# Reading a nanobody interface, mutation by mutation

The target, a DUF4160 domain-containing protein from Leptolyngbyaceae: MVPTLLQTGDIRILVYPGDHPPIHVHVVTKDRSLEVKINISGSEPIEMRPAKDERMKTTAKHTRQALKLCSDNLEMLRVGAEKYYAAQ

The starting nanobody: QVQLVESGGGLVQAGGSLRLSCAASGYTVSDLITGWYRQAPGKERELVAGILDGDSRTYYADSVKGRFTISRDNAKNTVYLQMNSLKPEDTAVYYCAAIVVGPDSGQYWGQGTQVTVSS

Predicted complex (target, then binder):
Amino acid sequence: MVPTLLQTGDIRILVYPGDHPPIHVHVVTKDRSLEVKINISGSEPIEMRPAKDERMKTTAKHTRQALKLCSDNLEMLRVGAEKYYAAQ
Amino acid sequence: QVQLVESGGGLVQAGGSLRLSCAASGYTVSDLITGWYRQAPGKERELVAGILDGDSRTYYADSVKGRFTISRDNAKNTVYLQMNSLKPEDTAVYYCAAIVVGPDSGQYWGQGTQVTVSS
């Protein structure tokens, strides 16, 4: 089961079991048609490229929205992700 | 299900102080990641302070550093926001929000409390 750290409108911010550093979240649309990984380990959120075996896609609009949501909620999201990984 | 109830808002003159309370039920507050957000008319909601776990790690937005203090009282299952040296720019609806990580994982919000700072 994948915890949702934030949900607003058509967007969910998730953490996945087995994800590795740097600390990041997955920002997905409700229909899961768009997904982007955002590094939240630093002072500003940064888009991450998918791993070679990941099949996710995003748009410039979705990525911009994801970065803004992560920036507005950064410290809450980071601690949420940290708590999740500590419990794994 | 986590429920959050804010209180302590009101009208205060610039330079004054208020203490907001966020009473939690349905979950132990020391296990919550709790933040105070505010939303002024015509503006987007912003995170102003957070108390981030049992290690008492805190966060403050630059606009409130040195003036606002977030704290937690585990015996009362309540998070507080002490707001000092209030400015008219602090006028907003203040919301308590929490993230739960676990079986009921998710984000939870209170209904908000109005803070109005007159000059």

The site combines a helical face, including target Glu75, Met76, Val79 and Lys83, with a strand running from Leu5 to Thr8. All structures and binding effects here are computed, not measured. Nanobody numbering is sequential, and each candidate is compared with the parent, the best design so far.

## The helical face

What happens on changing leucine 52 to isoleucine in CDR2?

Result: Binding is predicted to weaken. Leu52 rests against target Val79, whereas the candidate has no reliable placement. Isoleucine is equally hydrophobic but branches nearer the backbone, so shape may matter here.

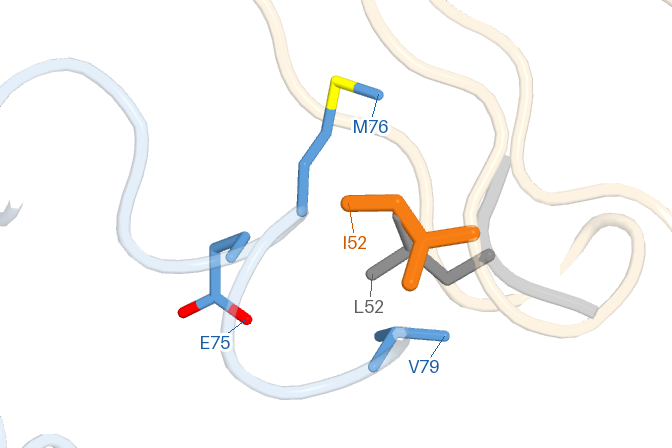
Leucine 52 to isoleucine near target Glu75, Met76 and Val79, with the old side chain gray, the new orange and target residues blue. The close-ups each come from a single predicted structure, whose polar contacts are dashed; only those that persist from model to model count as bonds in the text.

What about aspartate 31 to leucine, arginine 57 to isoleucine and valine 101 to phenylalanine, one in each CDR?

Result: The combination is expected to hurt, and its pose is uncertain. In the parent, Asp31 makes a backbone hydrogen bond with target Lys83, Arg57 pairs with target Glu82, and Val101 touches target Gly80, Lys83 and Tyr84. Lost charge or added bulk could be responsible.

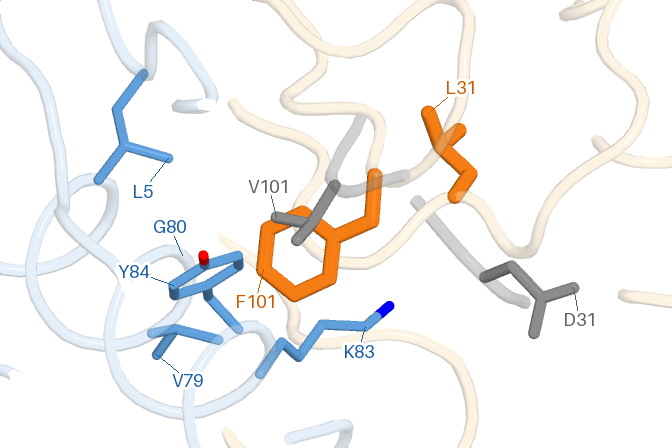
Valine 101 to phenylalanine and aspartate 31 to leucine, overlaid on the parent's pose near target Gly80, Lys83 and Tyr84.

## The strand and the Glu75 flank

How does glutamine 107 to phenylalanine in CDR3 fare?

Result: This is a predicted gain, making it the parent. Glutamine touches only target Leu6, while the ring reaches Leu5, Leu6 and Met76. Covering this hydrophobic patch plausibly outweighs binder Ile99's lost contact with target Leu5.

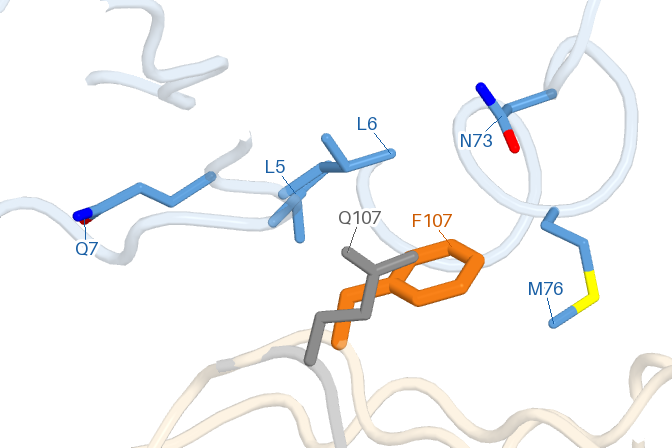
Glutamine 107 to phenylalanine beside target Leu5, Leu6 and Met76.

What follows from tyrosine 59 to leucine in CDR2 with phenylalanine 107 to asparagine?

Result: The pair is predicted to improve binding, and both mutations carry forward. Leu59 keeps tyrosine's contact with target Glu75. Asn107 gives up target Met76 but lies along Thr4, Leu5 and Leu6, with a backbone-to-backbone hydrogen bond to Thr4 and a hydrogen bond to Gln7's backbone.

Elsewhere, binder Asp53 and Arg57 form salt bridges with target Lys83 and Glu75, respectively, and Ile99 regains target Leu5. Binder Glu44 loses its bridge to target Lys68, but also escapes the like charge of Asp72.

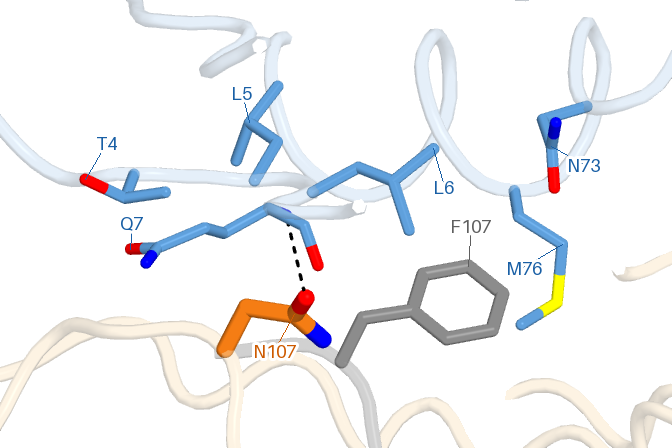
Phenylalanine 107 to asparagine beside target Thr4, Leu5, Leu6 and Gln7.

What does reverting asparagine 107 to phenylalanine do?

Result: Predicted binding is about the same, so Asn107 stays. The ring covers target Thr4 through Gln7 and retains the Thr4 backbone bond, though the hydrogen bond to Gln7 and binder Arg57's salt bridge disappear. The tie suggests that Leu59 supplies much of the previous gain.

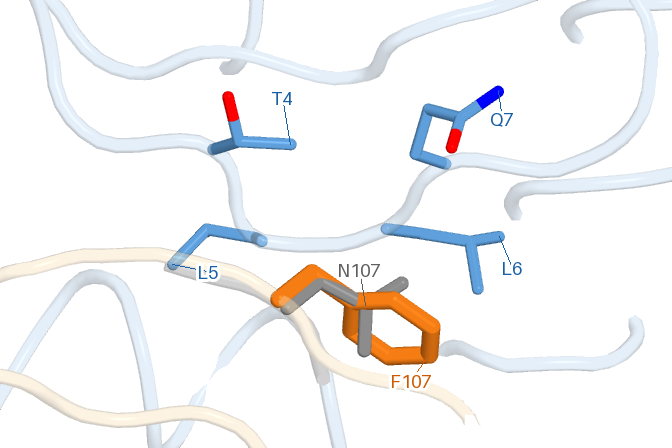
Asparagine 107 to phenylalanine along target Thr4 through Gln7.

What if leucine 59 to phenylalanine accompanies glycine 102 to proline in CDR3?

Result: A large predicted loss follows, with no dependable binding pose. The parent's Leu59 touches target Glu75, while Gly102 has no lasting contact. The ring may fit poorly, or proline may constrain the loop.

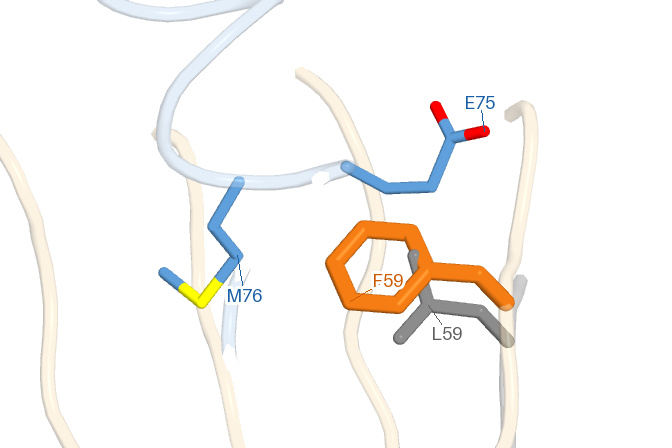
Leucine 59 to phenylalanine near target Glu75 and Met76.

And leucine 59 to phenylalanine alone?

Result: It is predicted to bind far worse, even without the proline. Phe59 still touches target Glu75, but framework Trp109 loses its hydrogen bond to target Gln7's backbone. Together with the tyrosine comparison, this suggests that rings suit position 59 less well than leucine.

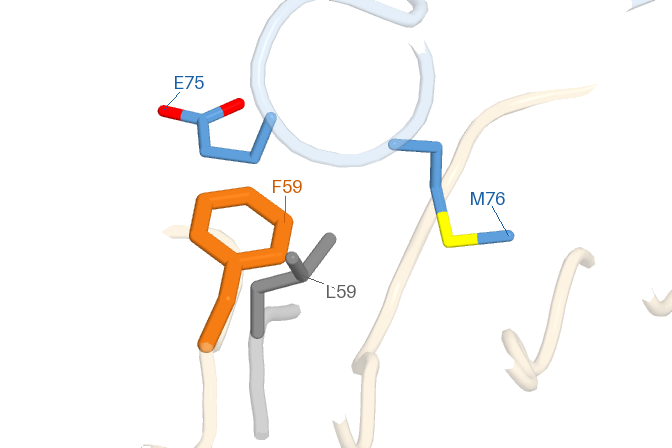
The single mutation leucine 59 to phenylalanine beside target Glu75 and Met76.

## CDR3 between helix and strand

How does valine 101 to leucine affect the interface?

Result: It is predicted to impair binding severely. Both residues touch target Gly80, Lys83 and Tyr84. Binder Ile33 gains contact with target Lys83, but Asp31 loses its bond to that lysine and Ile99 leaves target Met76. The longer side chain may displace its neighbours in this parent.

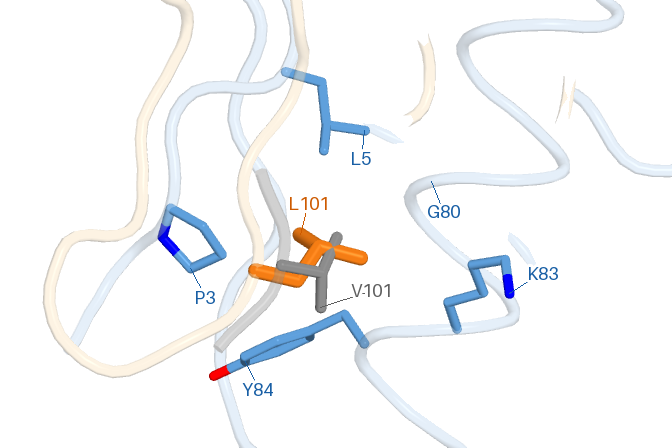
Valine 101 to leucine against target Gly80, Lys83 and Tyr84.

What is the effect of asparagine 107 to glutamine?

Result: This is expected to hurt greatly, and the complex cannot be modelled with confidence. An extra methylene may put the amide out of register with the target backbone at Gln7, without supplying phenylalanine's broad hydrophobic surface.

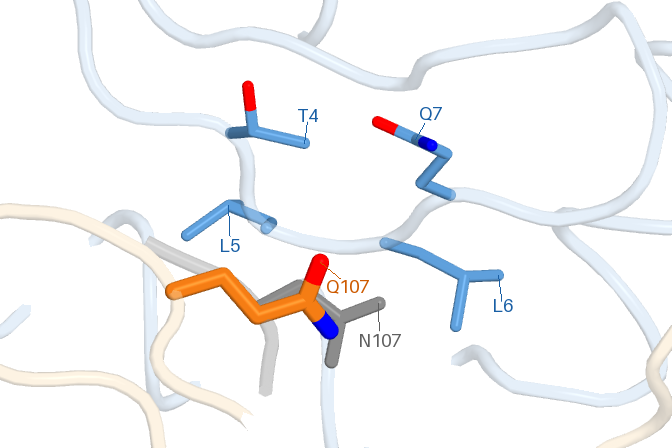
Asparagine 107 to glutamine near target Thr4 through Gln7.

## The loops around Met76 and Val79

What comes of isoleucine 33 to histidine in CDR1 with leucine 52 to phenylalanine?

Result: Binding is predicted to weaken sharply, with no trustworthy pose. Both original side chains cover target Met76 and Val79. Rigid rings, one of them polar, may fit this patch poorly, although their effects cannot be separated.

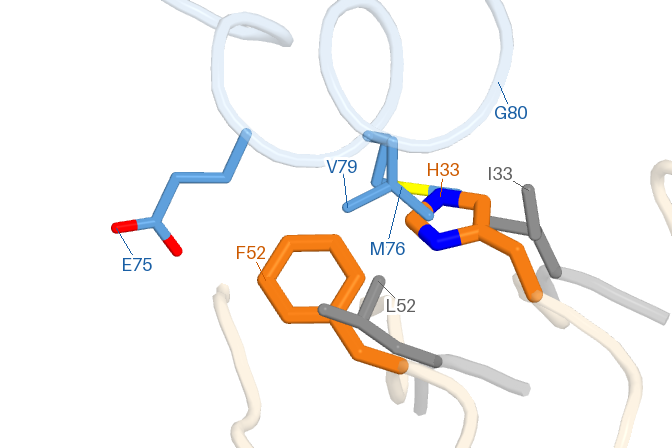
Isoleucine 33 to histidine and leucine 52 to phenylalanine near target Met76 and Val79.

What about aspartate 53 to glutamine and leucine 59 to isoleucine in CDR2, plus glycine 106 to asparagine in CDR3?

Result: The trio gives a large predicted loss and an unresolved pose. It removes the charge pairing with target Lys83, reshapes the side chain against target Glu75, and replaces a flexible glycine that grazes target Thr4. Any of these could contribute.

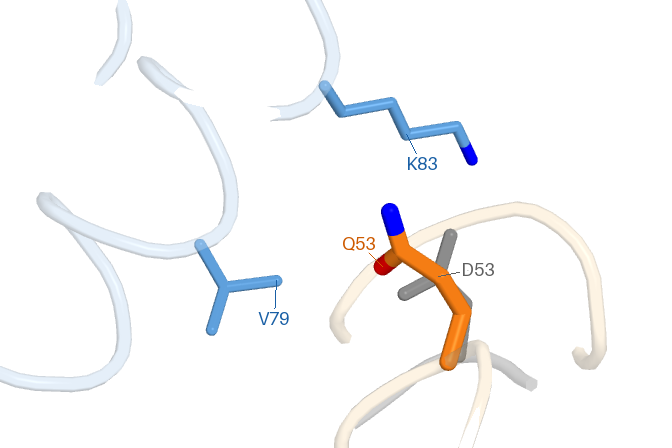
Aspartate 53 to glutamine, overlaid on the parent's pose near target Val79 and Lys83.

How does CDR2 respond to leucine 52 to phenylalanine with arginine 57 to phenylalanine?

Result: The candidate is predicted to bind much worse and finds no convincing placement. Phe57 cannot reproduce arginine's salt bridge to target Glu75, and Phe52 may crowd target Met76 and Val79.

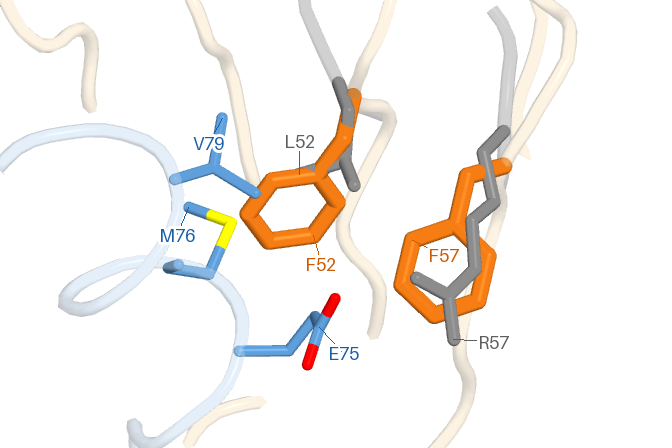
Arginine 57 and leucine 52, each to phenylalanine, overlaid on the parent's pose near target Glu75, Met76 and Val79.

What happens with isoleucine 33 to phenylalanine and, in CDR3, serine 105 to alanine?

Result: These are predicted to impair binding heavily, leaving the pose in doubt. Ser105 only brushes target Met1 and Pro3, so crowding where Ile33 meets target Met76 and Val79 is the likelier cause, though it is untested alone.

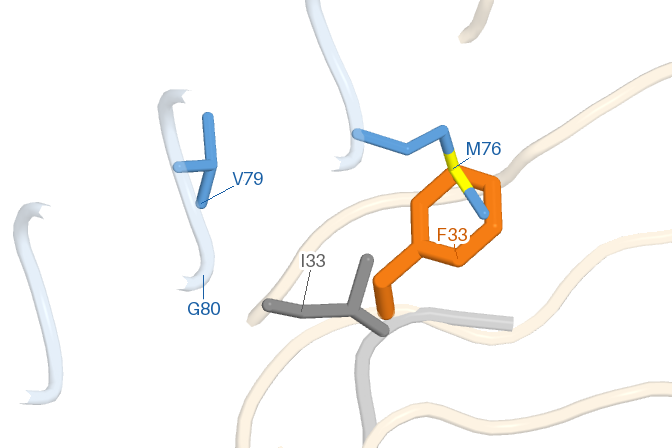
Isoleucine 33 to phenylalanine, overlaid on the parent's pose near target Met76, Val79 and Gly80.

What of leucine 52 to valine, valine 101 to arginine and asparagine 107 to tryptophan?

Result: The predicted loss is large, and no credible pose emerges. Valine shortens the reach toward target Met76 and Val79, arginine brings positive charge near target Lys83, and tryptophan adds bulk at the strand. No single cause is isolated.

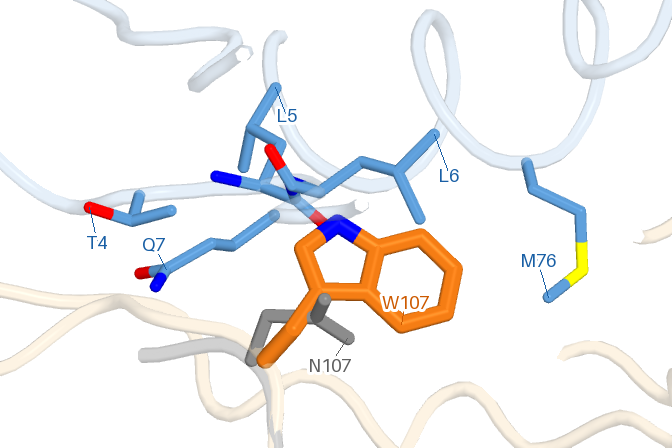
Asparagine 107 to tryptophan, overlaid on the parent's pose near target Thr4 through Gln7.

## The rim and centre of the site

What does serine 105 to valine do?

Result: Predicted binding hardly changes, so Ser105 stays. Valine turns a glancing contact into packing against target Pro3, Leu5 and Tyr84, and binder Leu59 reaches target Met76. However, binder Asp31 and Ile99 lose their contacts with target Lys83 and Met76, respectively, perhaps cancelling the benefit.

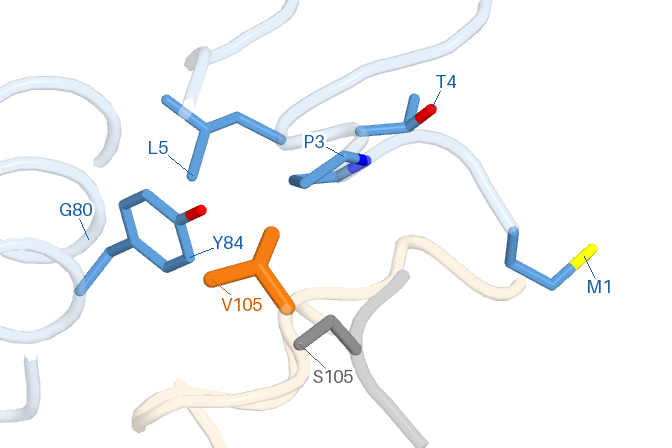
Serine 105 to valine beside target Pro3, Leu5 and Tyr84.

How does threonine 34 to isoleucine in CDR1 combine with valine 101 to leucine and asparagine 107 to phenylalanine?

Result: Together they are predicted to strengthen binding, and this becomes the parent. Ile34, like threonine, only skims target Met76. Leu101 keeps target Gly80 and Lys83 but leaves Tyr84, while Phe107 covers Thr4 through Gln7 without asparagine's hydrogen bonds. Binder Ile33 gains target Lys83, as Asp31, Asp53 and Arg57 lose their polar links.

The contacts do not readily explain the gain. Alone, Leu101 is a large predicted loss and Phe107 is neutral, so Ile34 or an interplay among the mutations may be responsible.

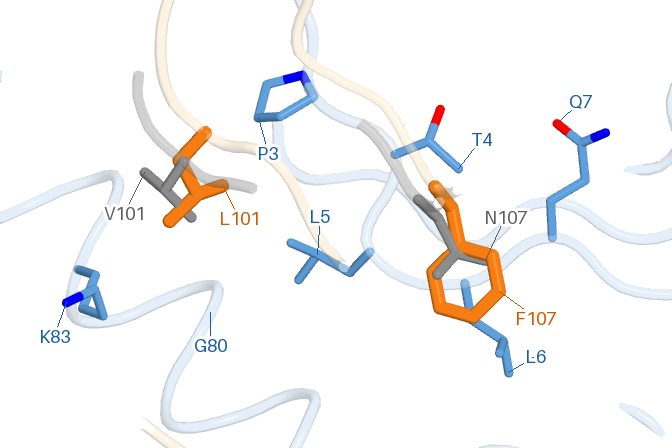
Asparagine 107 to phenylalanine and valine 101 to leucine, with target Thr4 through Gln7, Gly80 and Lys83.

What about isoleucine 33 to valine?

Result: The mutation is expected to hurt. Valine retains target Met76 and Lys83 but misses Val79, and binder Leu101 loses target Gly80. Removing a methyl group apparently loosens the packing.

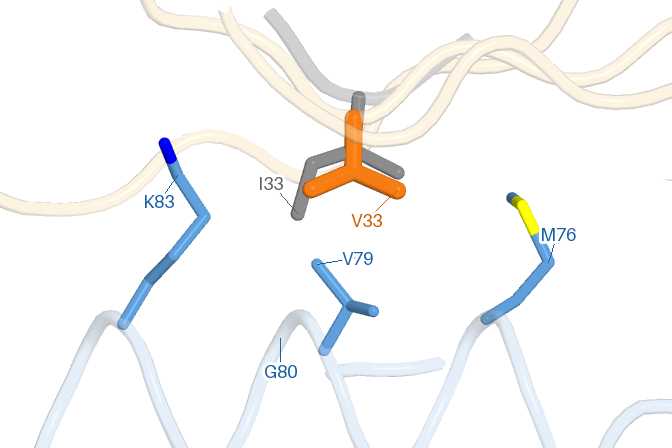
Isoleucine 33 to valine near target Met76, Val79, Gly80 and Lys83.

How do arginine 57 to isoleucine and phenylalanine 107 to tryptophan fare?

Result: They are predicted to bind far worse, with no settled pose. The parent's Arg57 now just grazes target Val79, whereas Phe107 lies along the target strand. Tryptophan may be too large there, but losing arginine could also matter.

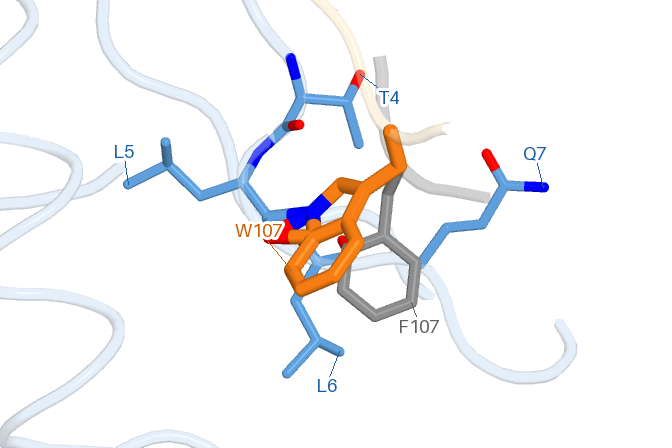
Phenylalanine 107 to tryptophan along target Thr4 through Gln7.

What follows from isoleucine 33 to aspartate with leucine 59 to methionine?

Result: A steep predicted loss comes with an unreliable pose. Despite nearby target Lys83, aspartate would place a charge against hydrophobic Met76 and Val79, which is probably costly. Methionine's effect beside target Glu75 is not separable.

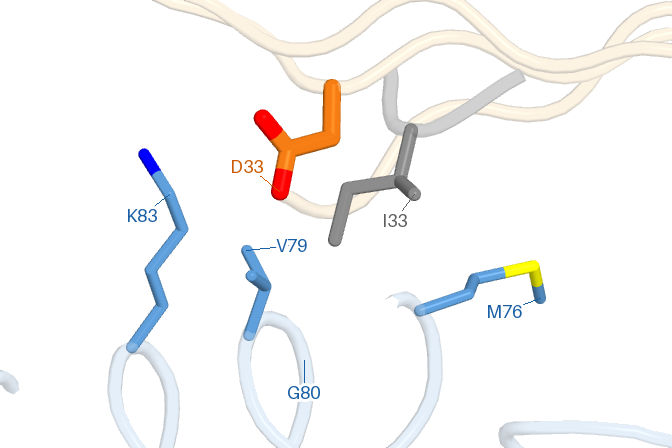
Isoleucine 33 to aspartate near target Met76, Val79 and Lys83.

## What the target wants

The best design carries threonine 34 to isoleucine, tyrosine 59 to leucine, valine 101 to leucine and glutamine 107 to phenylalanine. It has a confidently modelled interface and is predicted to bind far better than the start.

Its sequence: QVQLVESGGGLVQAGGSLRLSCAASGYTVSDLIIGWYRQAPGKERELVAGILDGDSRTLYADSVKGRFTISRDNAKNTVYLQMNSLKPEDTAVYYCAAIVLGPDSGFYWGQGTQVTVSS

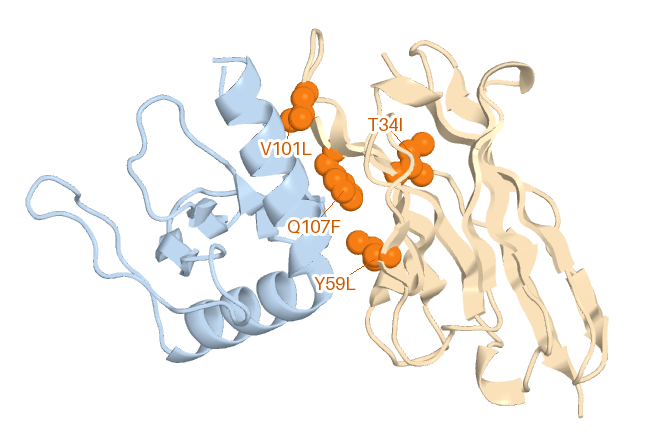
The final complex, with the target pale blue, the binder pale orange and side chains that differ from the start as orange spheres.

The predictions favor closely fitted aliphatic side chains on the helical face: binder Ile33 and Leu52 over target Met76 and Val79, and Leu59 against target Glu75. Leu101 suits target Gly80 and Lys83, but is favored only in the company of Ile34 and Phe107. Along the target strand, position 107 takes phenylalanine for packing or, in the Val101 background, asparagine for hydrogen bonding.

Binder Ile99 adds packing on target Leu5. The framework contributes Leu47 against target Met76, and hydrogen bonds from Tyr37 to target Asn73 and from Trp109 to target Gln7's backbone, though these positions are never varied. Salt bridges appear dispensable, since the best design has none.

The predictions argue against valine at 33, isoleucine at 52, rings at 59 and glutamine at 107. Rings or charge at 33, phenylalanine at 52 and tryptophan at 107 also look unfavorable, though only from combined mutations. Above all, they favor matching shape over simply adding hydrophobic bulk.